Client: The target is a YceI family protein from Bacteroidota, and the sequence here may be only one domain of it. YceI proteins are typically small β-barrels.
Target sequence: MKLSKKLFLILCISLSLGTTSVYAQRYASRNGTVKLSYNAPHGKMETVNRQVNIGLNVETGEFRLTMLMLSFRFQSAYNQEKFNEYFIKNAHFANSTFRGRIVDLNRVNFSKKGEYEVTVTGDLTLRQVTNKVTAKGKFIVGDNTFSGKSVFKVNLMDFNFNIPPTMEKLIEVTFDVDLKKL
The starting binder is a three-helix minibinder of 71 residues.
Starting design: MVKFTPEELEFVREYLRVRYGVDLTDEQVQAFGEDLYYLFADDDNASVERVLAFLKDDDDYKAAKRELERQ

Predicted complex (target, then binder):
Amino acid sequence: MKLSKKLFLILCISLSLGTTSVYAQRYASRNGTVKLSYNAPHGKMETVNRQVNIGLNVETGEFRLTMLMLSFRFQSAYNQEKFNEYFIKNAHFANSTFRGRIVDLNRVNFSKKGEYEVTVTGDLTLRQVTNKVTAKGKFIVGDNTFSGKSVFKVNLMDFNFNIPPTMEKLIEVTFDVDLKKL
Amino acid sequence: MVKFTPEELEFVREYLRVRYGVDLTDEQVQAFGEDLYYLFADDDNASVERVLAFLKDDDDYKAAKRELERQ
């Protein structure tokens, strides 16, 4: 009788813990935001892509992003044409991806609301060239959402860009996403 | 390389046209589908069916598709 009660309690606890962890693994968005800021020959440029696909596995900390470069918007048709020329070149390099993870995942309590400082490292692919990038940011735990924010820099010369000599090589990337459970 | 059937690739091409307003080459349509396949980092859940479901569940795509069908 006493052994049966202890075994039953252990089983109930194990089932409760297991089911919660399994069902809360994946978060995603189709409308993440990436803003690029850089100096071009005729002045400072800013452009935004609001159609960025992001996936996060909270159990492993794997963080993945894909975006269509043609979704970057400019107010000026001239600036849009120059961006497409410099970054995409005849749509040959239409897709860009990031495959990485949250370093030291244990610092983030996905069950406790709050802001957590995080470092994400991984492989950024631009123009079919892949390089390691490390970015610091904030991870925000909400009620049924996770949010991520980061500002970091990317050196275009690492990705074999053919840019004018007067264009800034080091661009600023501002990333913002609200993730929802899948 | 992730294998999409011709019918599956035609859906991805339609999604890109309707949702993004772009016409891409066969290689670029394939690459977009593959990027989404690998977006889901859980190997147990990665599949072409998951990619298609993810695209079909897009509220902005569904709204744009519905508007085209009214014309």
What does the site look like?

Consultant: It is a mixed surface of strands, short helical stretches and loops. Target arginines R26, R30, R64 and R99 give it positive charge, with E62 as an acidic spot among them. Target L68, L70, A28 and L182 offer greasy patches, while Q51, N53 and S71 are polar. The binder lays its second helix across the middle, with helix 1 near Q51 and helix 3 near R30. Structures and outcomes alike are computed: the rankings come from predicted interface scores, and nobody has measured an affinity.

Client: Trial 1 is Y20->E, at the end of binder helix 1. Y20 lies against target Q51 and L68, and its side chain hydrogen-bonds to the backbone of Q51. What does the mutation do?

Consultant: It leaves the predicted ranking about level, so the starting design remains the incumbent. E20 still rests against Q51 and gains a hydrogen bond to S71, but gives up L68, which binder L24 now covers. The likely reading is an even trade of aromatic contact for polar contact.

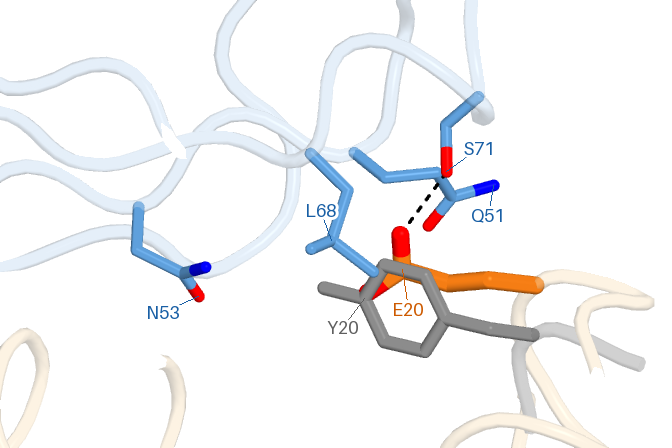
Binder Y20->E in close-up, old side chain gray, new one orange, and target residues Q51, N53, L68 and S71 blue. In every panel, a dashed line is a polar contact in that particular model; the description keeps to bonds found in a majority of the models.

Client: Trial 2 combines R19->W/F40->N/D42->E. In the incumbent, R19 on helix 1 sits against target Q51, F40 at the end of helix 2 covers L182, and D42 in the following loop only grazes R26 and N57.

Consultant: The trio ranks far lower, and the incumbent stands. The model no longer settles on a reliable binding arrangement, so there are no new contacts to interpret. Nor can the predicted loss be assigned to any one of the three.

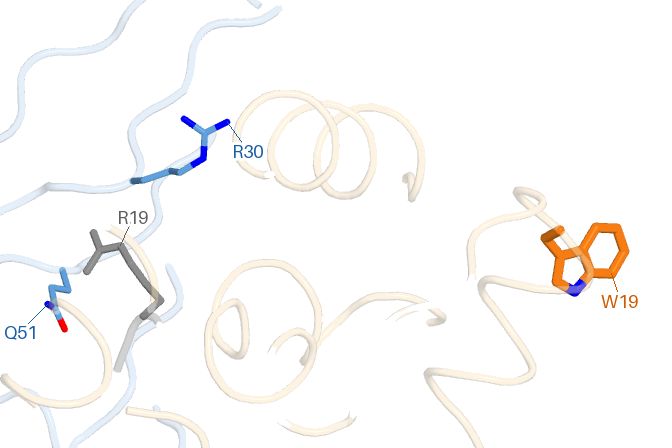
Binder R19->W, with the variant laid onto the earlier design's pose, near target R30 and Q51.

Client: Trial 3 returns to position 20 with Y20->Q. The tyrosine is still there, touching Q51 and L68.

Consultant: This single mutation is predicted to bind better, and Q20 is carried forward in a new incumbent. Q20 keeps its contact with Q51 and hydrogen-bonds to S71, much as E20 does. Binder L24 again takes up L68, and R19 gains a hydrogen bond to Q51. A neutral polar side chain probably suits this polar corner, though the contacts alone don't fully explain why glutamine outranks glutamate.

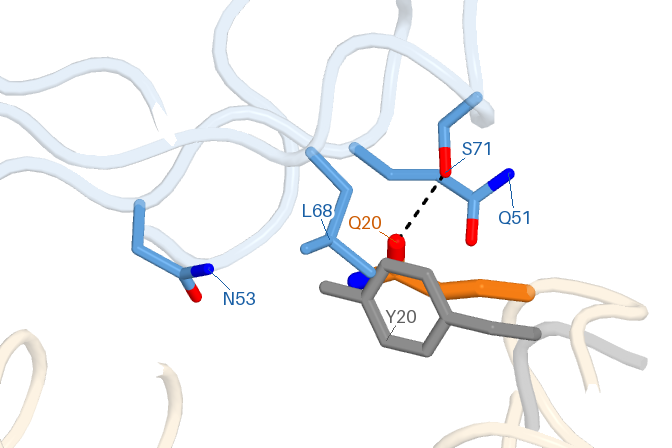
Binder Y20->Q in close-up with target residues Q51, N53, L68 and S71.

Client: Trial 4 is V18->I/N45->I/D57->E. Neither V18 on helix 1 nor N45 in the loop before helix 3 has a steady target contact. D57, on helix 3, forms a salt bridge with target R30, and its backbone hydrogen-bonds to the same residue.

Consultant: The modelled interface improves, so all three mutations join the incumbent. I45 now rests against target Y23 and R26, while I18 still touches nothing steadily. E57 keeps only a light contact with R30. The new greasy contact at I45 is the likeliest contributor, but the three were never separated.

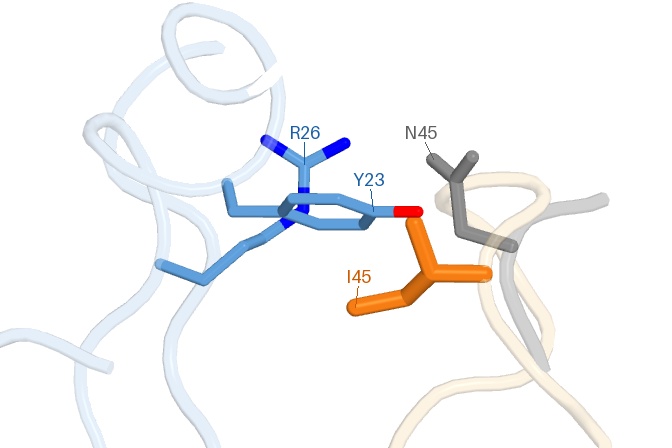
Binder N45->I in close-up with target residues Y23 and R26.

Client: Trial 5 is L36->I/Y38->D/R50->F. On helix 2, L36 sits against target N53, while Y38 touches R99 and hydrogen-bonds to R64 through its backbone. R50, on helix 3, makes no steady contact in the incumbent.

Consultant: There is a further predicted gain, and the incumbent now includes I36, D38 and F50. D38 keeps the backbone bond to R64 and adds a salt bridge with R99. F50 reaches target Y23, and I36 stays on N53. Elsewhere, R19 now hydrogen-bonds to the backbone of R30, while Q28 loses its contact with A94 and its bond to the backbone of A91. An acid facing an arginine and an aromatic ring beside a tyrosine both make chemical sense, but the credit remains shared.

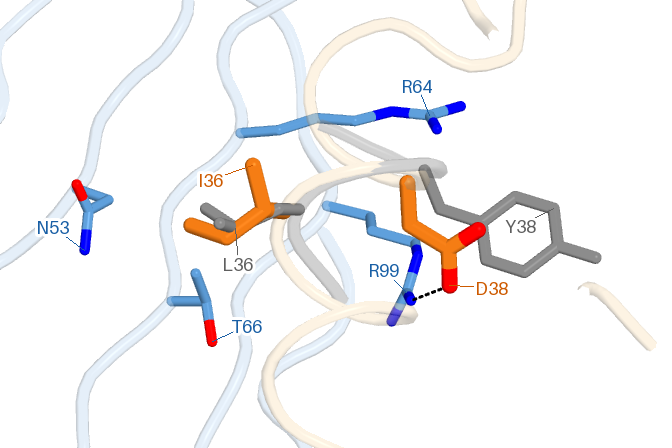
Binder Y38->D and L36->I in close-up with target residues N53, R64, T66 and R99.

Client: Trial 6 is L16->F/D42->E/D43->E. L16 on helix 1 only grazes L68. In the loop after helix 2, D42 forms a salt bridge with target R64 despite lying near the like-charged E62, and D43 pairs with R26 and hydrogen-bonds to N57.

Consultant: The modelled interface deteriorates badly, and the incumbent is kept. F16 does settle against L68, but binder F32 leaves that residue. E42 retains only a slight contact with R26, and E43 has no steady contact at all. Both glutamates keep the negative charge, so their extra length may be what spoils the pairing, though F16 changed too.

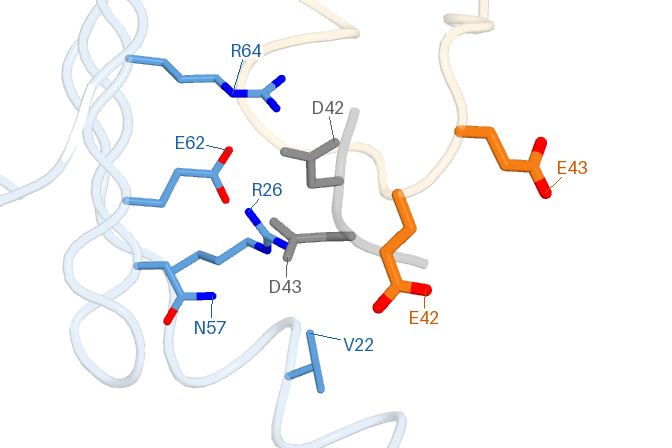
Binder D42->E and D43->E in close-up with target residues V22, R26, N57, E62 and R64.

Client: Trial 7 is E8->Q/Q28->F/D35->A. E8 on helix 1 touches nothing steadily. On helix 2, Q28 rests against target A91, while D35 hydrogen-bonds to T66 and N95 and also touches T97.

Consultant: The ranking barely moves, so the incumbent is unchanged. F28 spreads over I88, N90, A91 and A94, while A35 still touches T66 and N95 but loses both hydrogen bonds. Q8 remains without a steady contact. Greasy contact gained at 28 may offset polar contact lost at 35, but that is only an inference from a combined change.

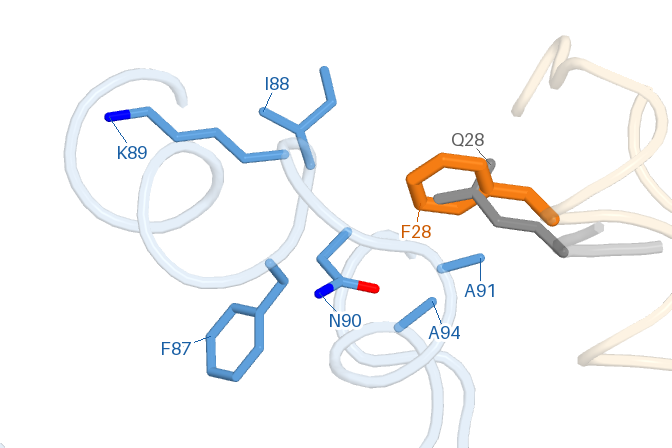
Binder Q28->F in close-up with target residues F87, I88, K89, N90, A91 and A94.

Client: Trial 8 takes Q28->F by itself. The glutamine still sits against A91.

Consultant: Alone, it ranks far lower, and the incumbent holds. No dependable binding arrangement emerges, so the contacts can't explain why the same phenylalanine fares so differently here. What the pair of trials does show is that its effect depends on its companions.

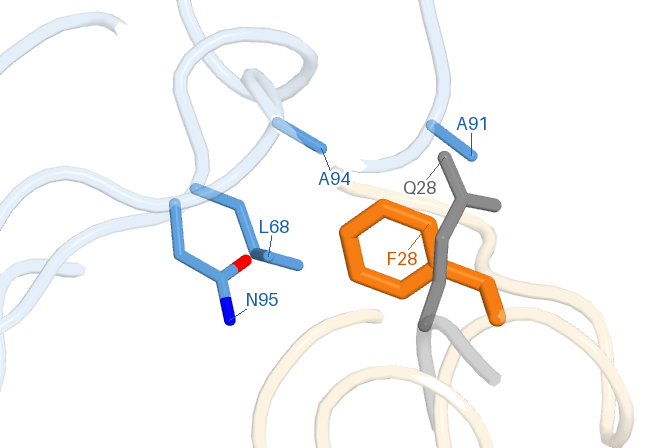
Binder Q28->F, with the variant laid onto the earlier design's pose, near target L68, A91, A94 and N95.

Client: Trial 9 is Q20->L/F32->Q/D42->S. Q20 touches Q51, hydrogen-bonds to S71 and bonds to R73 through its backbone. F32 on helix 2 covers L68, and D42 holds its salt bridge with R64.

Consultant: The trio is expected to reduce affinity sharply, so nothing is carried forward. Again the model finds no trustworthy placement. The swaps remove polarity beside S71, grease beside L68 and charge beside R64; any of these could contribute, and none can be singled out.

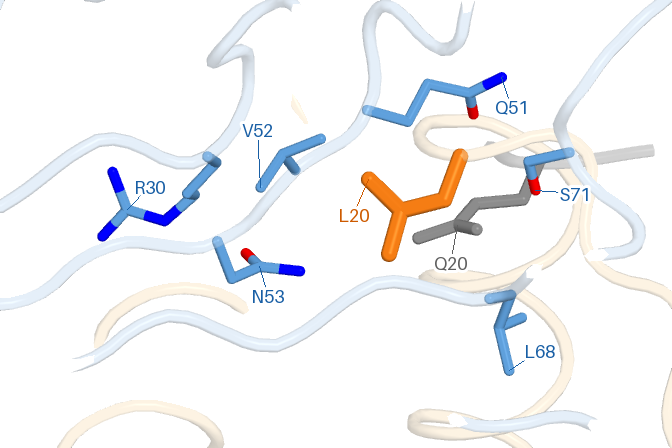
Binder Q20->L, with the variant laid onto the earlier design's pose, near target R30, Q51, V52, N53, L68 and S71.

Client: Trial 10 is E27->A/D42->L/F50->W. E27, early in helix 2, hydrogen-bonds to target H92. D42 pairs with R64, and F50 lies against Y23.

Consultant: A large predicted loss follows, and the incumbent survives. A27 has no steady contact, and L42 touches R26 and R64 without any salt bridge. W50 loses Y23 and merely brushes R26 and L182. Losing the acid opposite R64 is a plausible part of the cost, but three positions changed together.

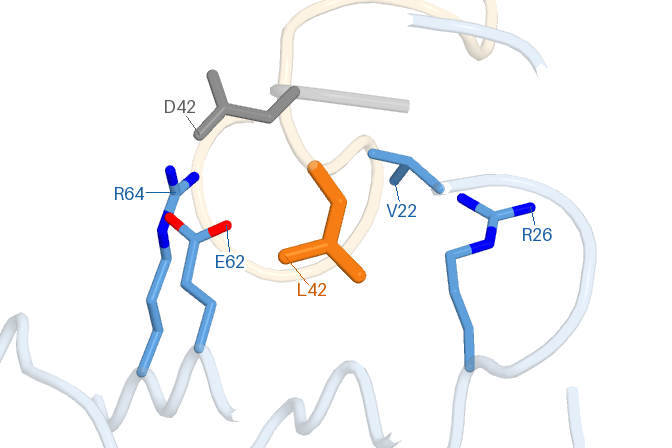
Binder D42->L, with the old binder laid onto the new pose, near target V22, R26, E62 and R64.

Client: Trial 11 isolates F40->N. F40 covers target A28 and L182 from the end of helix 2.

Consultant: The variant is predicted to bind worse, a plain loss rather than a collapse, and F40 stays in the incumbent. N40 has only faint contact with R26 and L182. Binder D43 also loses its salt bridge with R26, and R19 its bond to the backbone of R30. A small polar side chain probably covers this greasy patch poorly.

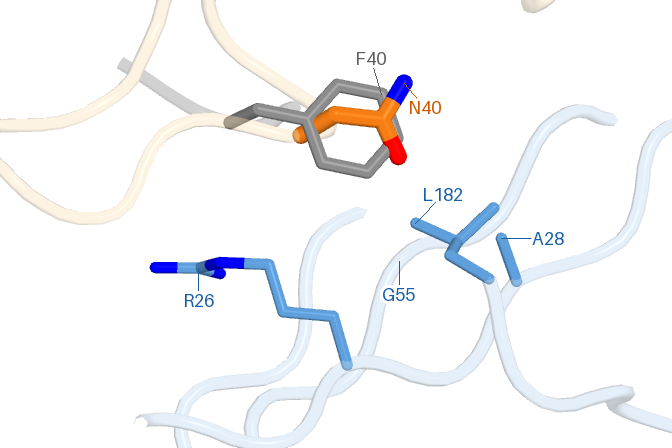
Binder F40->N in close-up with target residues R26, A28, G55 and L182.

Client: Trial 12 is D58->W, another single mutation. D58 follows helix 3 and rests against target R30.

Consultant: It ranks far lower, leaving the incumbent in place. W58 finds greasy contact with A28 and L182, but binder F54 loses L182 and R19 loses its bond to the backbone of R30. The bulky ring may gain its contacts at its neighbours' expense, while removing an acid near an arginine.

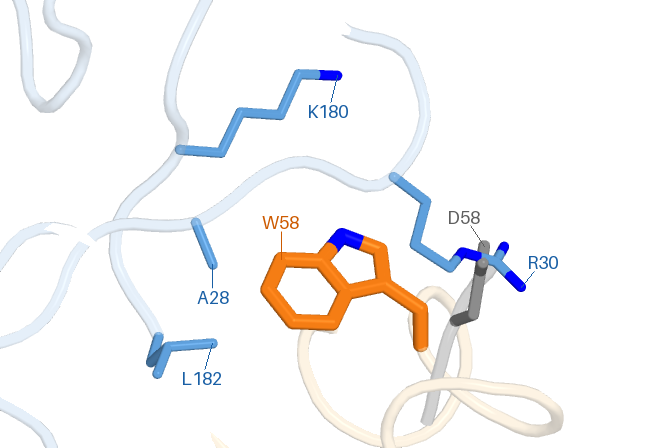
Binder D58->W, with the old binder laid onto the new pose, near target A28, R30, K180 and L182.

Client: Trial 13 is L16->Q/I36->Q/D42->L. L16 only skims L68, I36 sits against N53, and D42 pairs with R64.

Consultant: The modelled interface is again much worse, and the incumbent remains. Q16 still skims L68, Q36 has only weak contact with N53 and T66, and L42 touches E62 and R64 with no salt bridge. The missing charge pair may matter, but the weakened contact at 36 is tangled up with it.

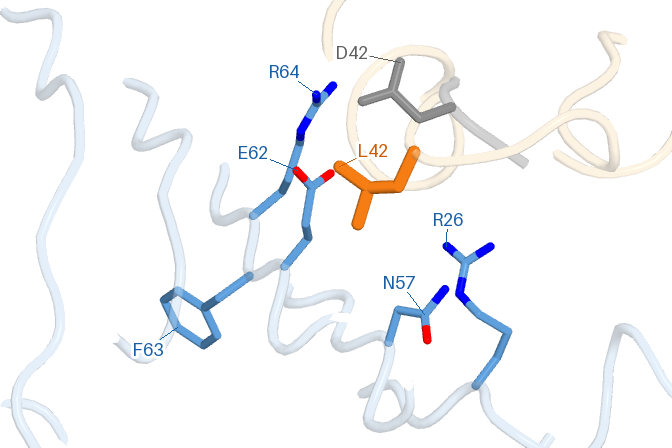
Binder D42->L in close-up with target residues R26, N57, E62, F63 and R64.

Client: Trial 14 is R19->S/L24->M/A41->Y. R19 touches Q51 and hydrogen-bonds to the backbone of R30. L24, in the loop before helix 2, covers L68, and A41 just reaches R64.

Consultant: This set is predicted to bind far worse, so the incumbent is retained. With no reliable arrangement, new contacts can't be read. Serine is too short to replace much of arginine's reach, which may contribute, but the other two mutations cloud the picture.

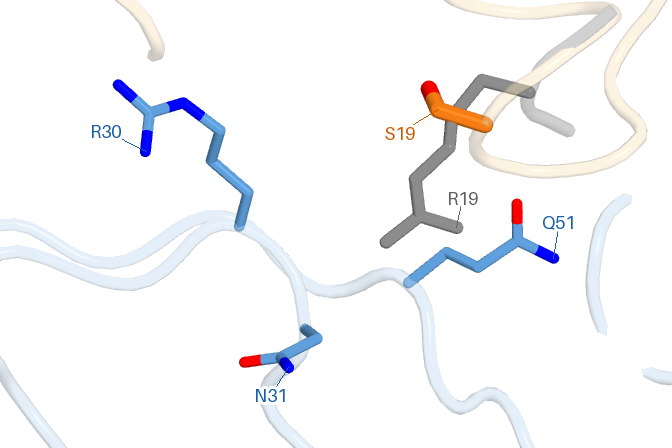
Binder R19->S, with the variant laid onto the earlier design's pose, near target R30, N31 and Q51.

Client: Trial 15 is D35->Y/F40->M/E57->L. D35 bonds to T66 and N95, F40 covers A28 and L182, and E57 has a slight contact with R30.

Consultant: Another severe predicted loss, and the incumbent is unchanged. The model gives no dependable placement. Tyrosine is much bulkier than aspartate, so crowding at 35 is possible, but the contacts can't confirm it or separate the three.

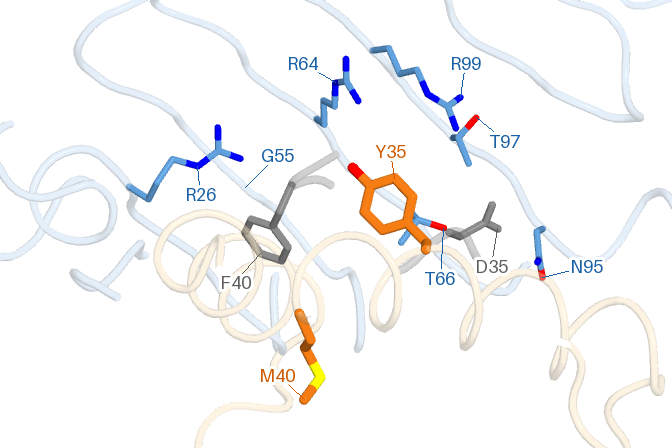
Binder D35->Y and F40->M, with the variant laid onto the earlier design's pose, near target R26, G55, R64, T66, N95, T97 and R99.

Client: Which design finishes as the overall best?

Consultant: The one formed in trial 5, carrying Y20->Q, V18->I/N45->I/D57->E and L36->I/Y38->D/R50->F. It ranks far higher than the start, with a confident predicted interface.
Final design: MVKFTPEELEFVREYLRIRQGVDLTDEQVQAFGEDIYDLFADDDIASVEFVLAFLKEDDDYKAAKRELERQ

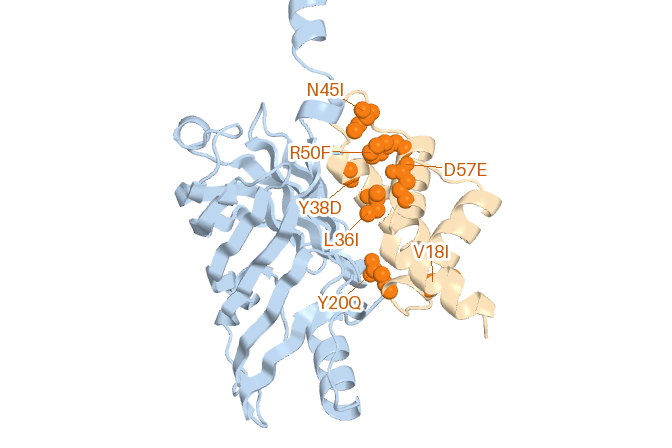
The whole final complex, target pale blue and binder pale orange, with side chains that differ from the start as orange spheres.

Client: What does this target want from a binder?

Consultant: The predictions favor acids opposite the target's arginines: D38 for R99, D42 for R64 and D43 for R26. Every set that altered D42 ranked far lower, even with glutamate, though D42 was never changed alone. D58, near R30, is better supported, since tryptophan there fails by itself.

They also favor greasy side chains over greasy patches. F40 over A28 and L182 has the clearest case, because asparagine alone costs predicted affinity. F32 and L24 on L68, and I45 and F50 around Y23, fit the same pattern with less certainty, having been tested only in groups.

Near Q51 and S71, position 20 favors a neutral polar side chain: glutamine beats tyrosine, and glutamate merely matches it. R19 is worth keeping for Q51 and the backbone of R30, although its replacements always came with others. D35 is less settled, as alanine was tolerated in one combination and tyrosine sat in a failing one.

What to avoid is trading an acid for grease beside an arginine, putting a small polar residue over A28 and L182, or adding an aromatic merely because it can find contacts. Q28->F and D58->W both carry that last warning.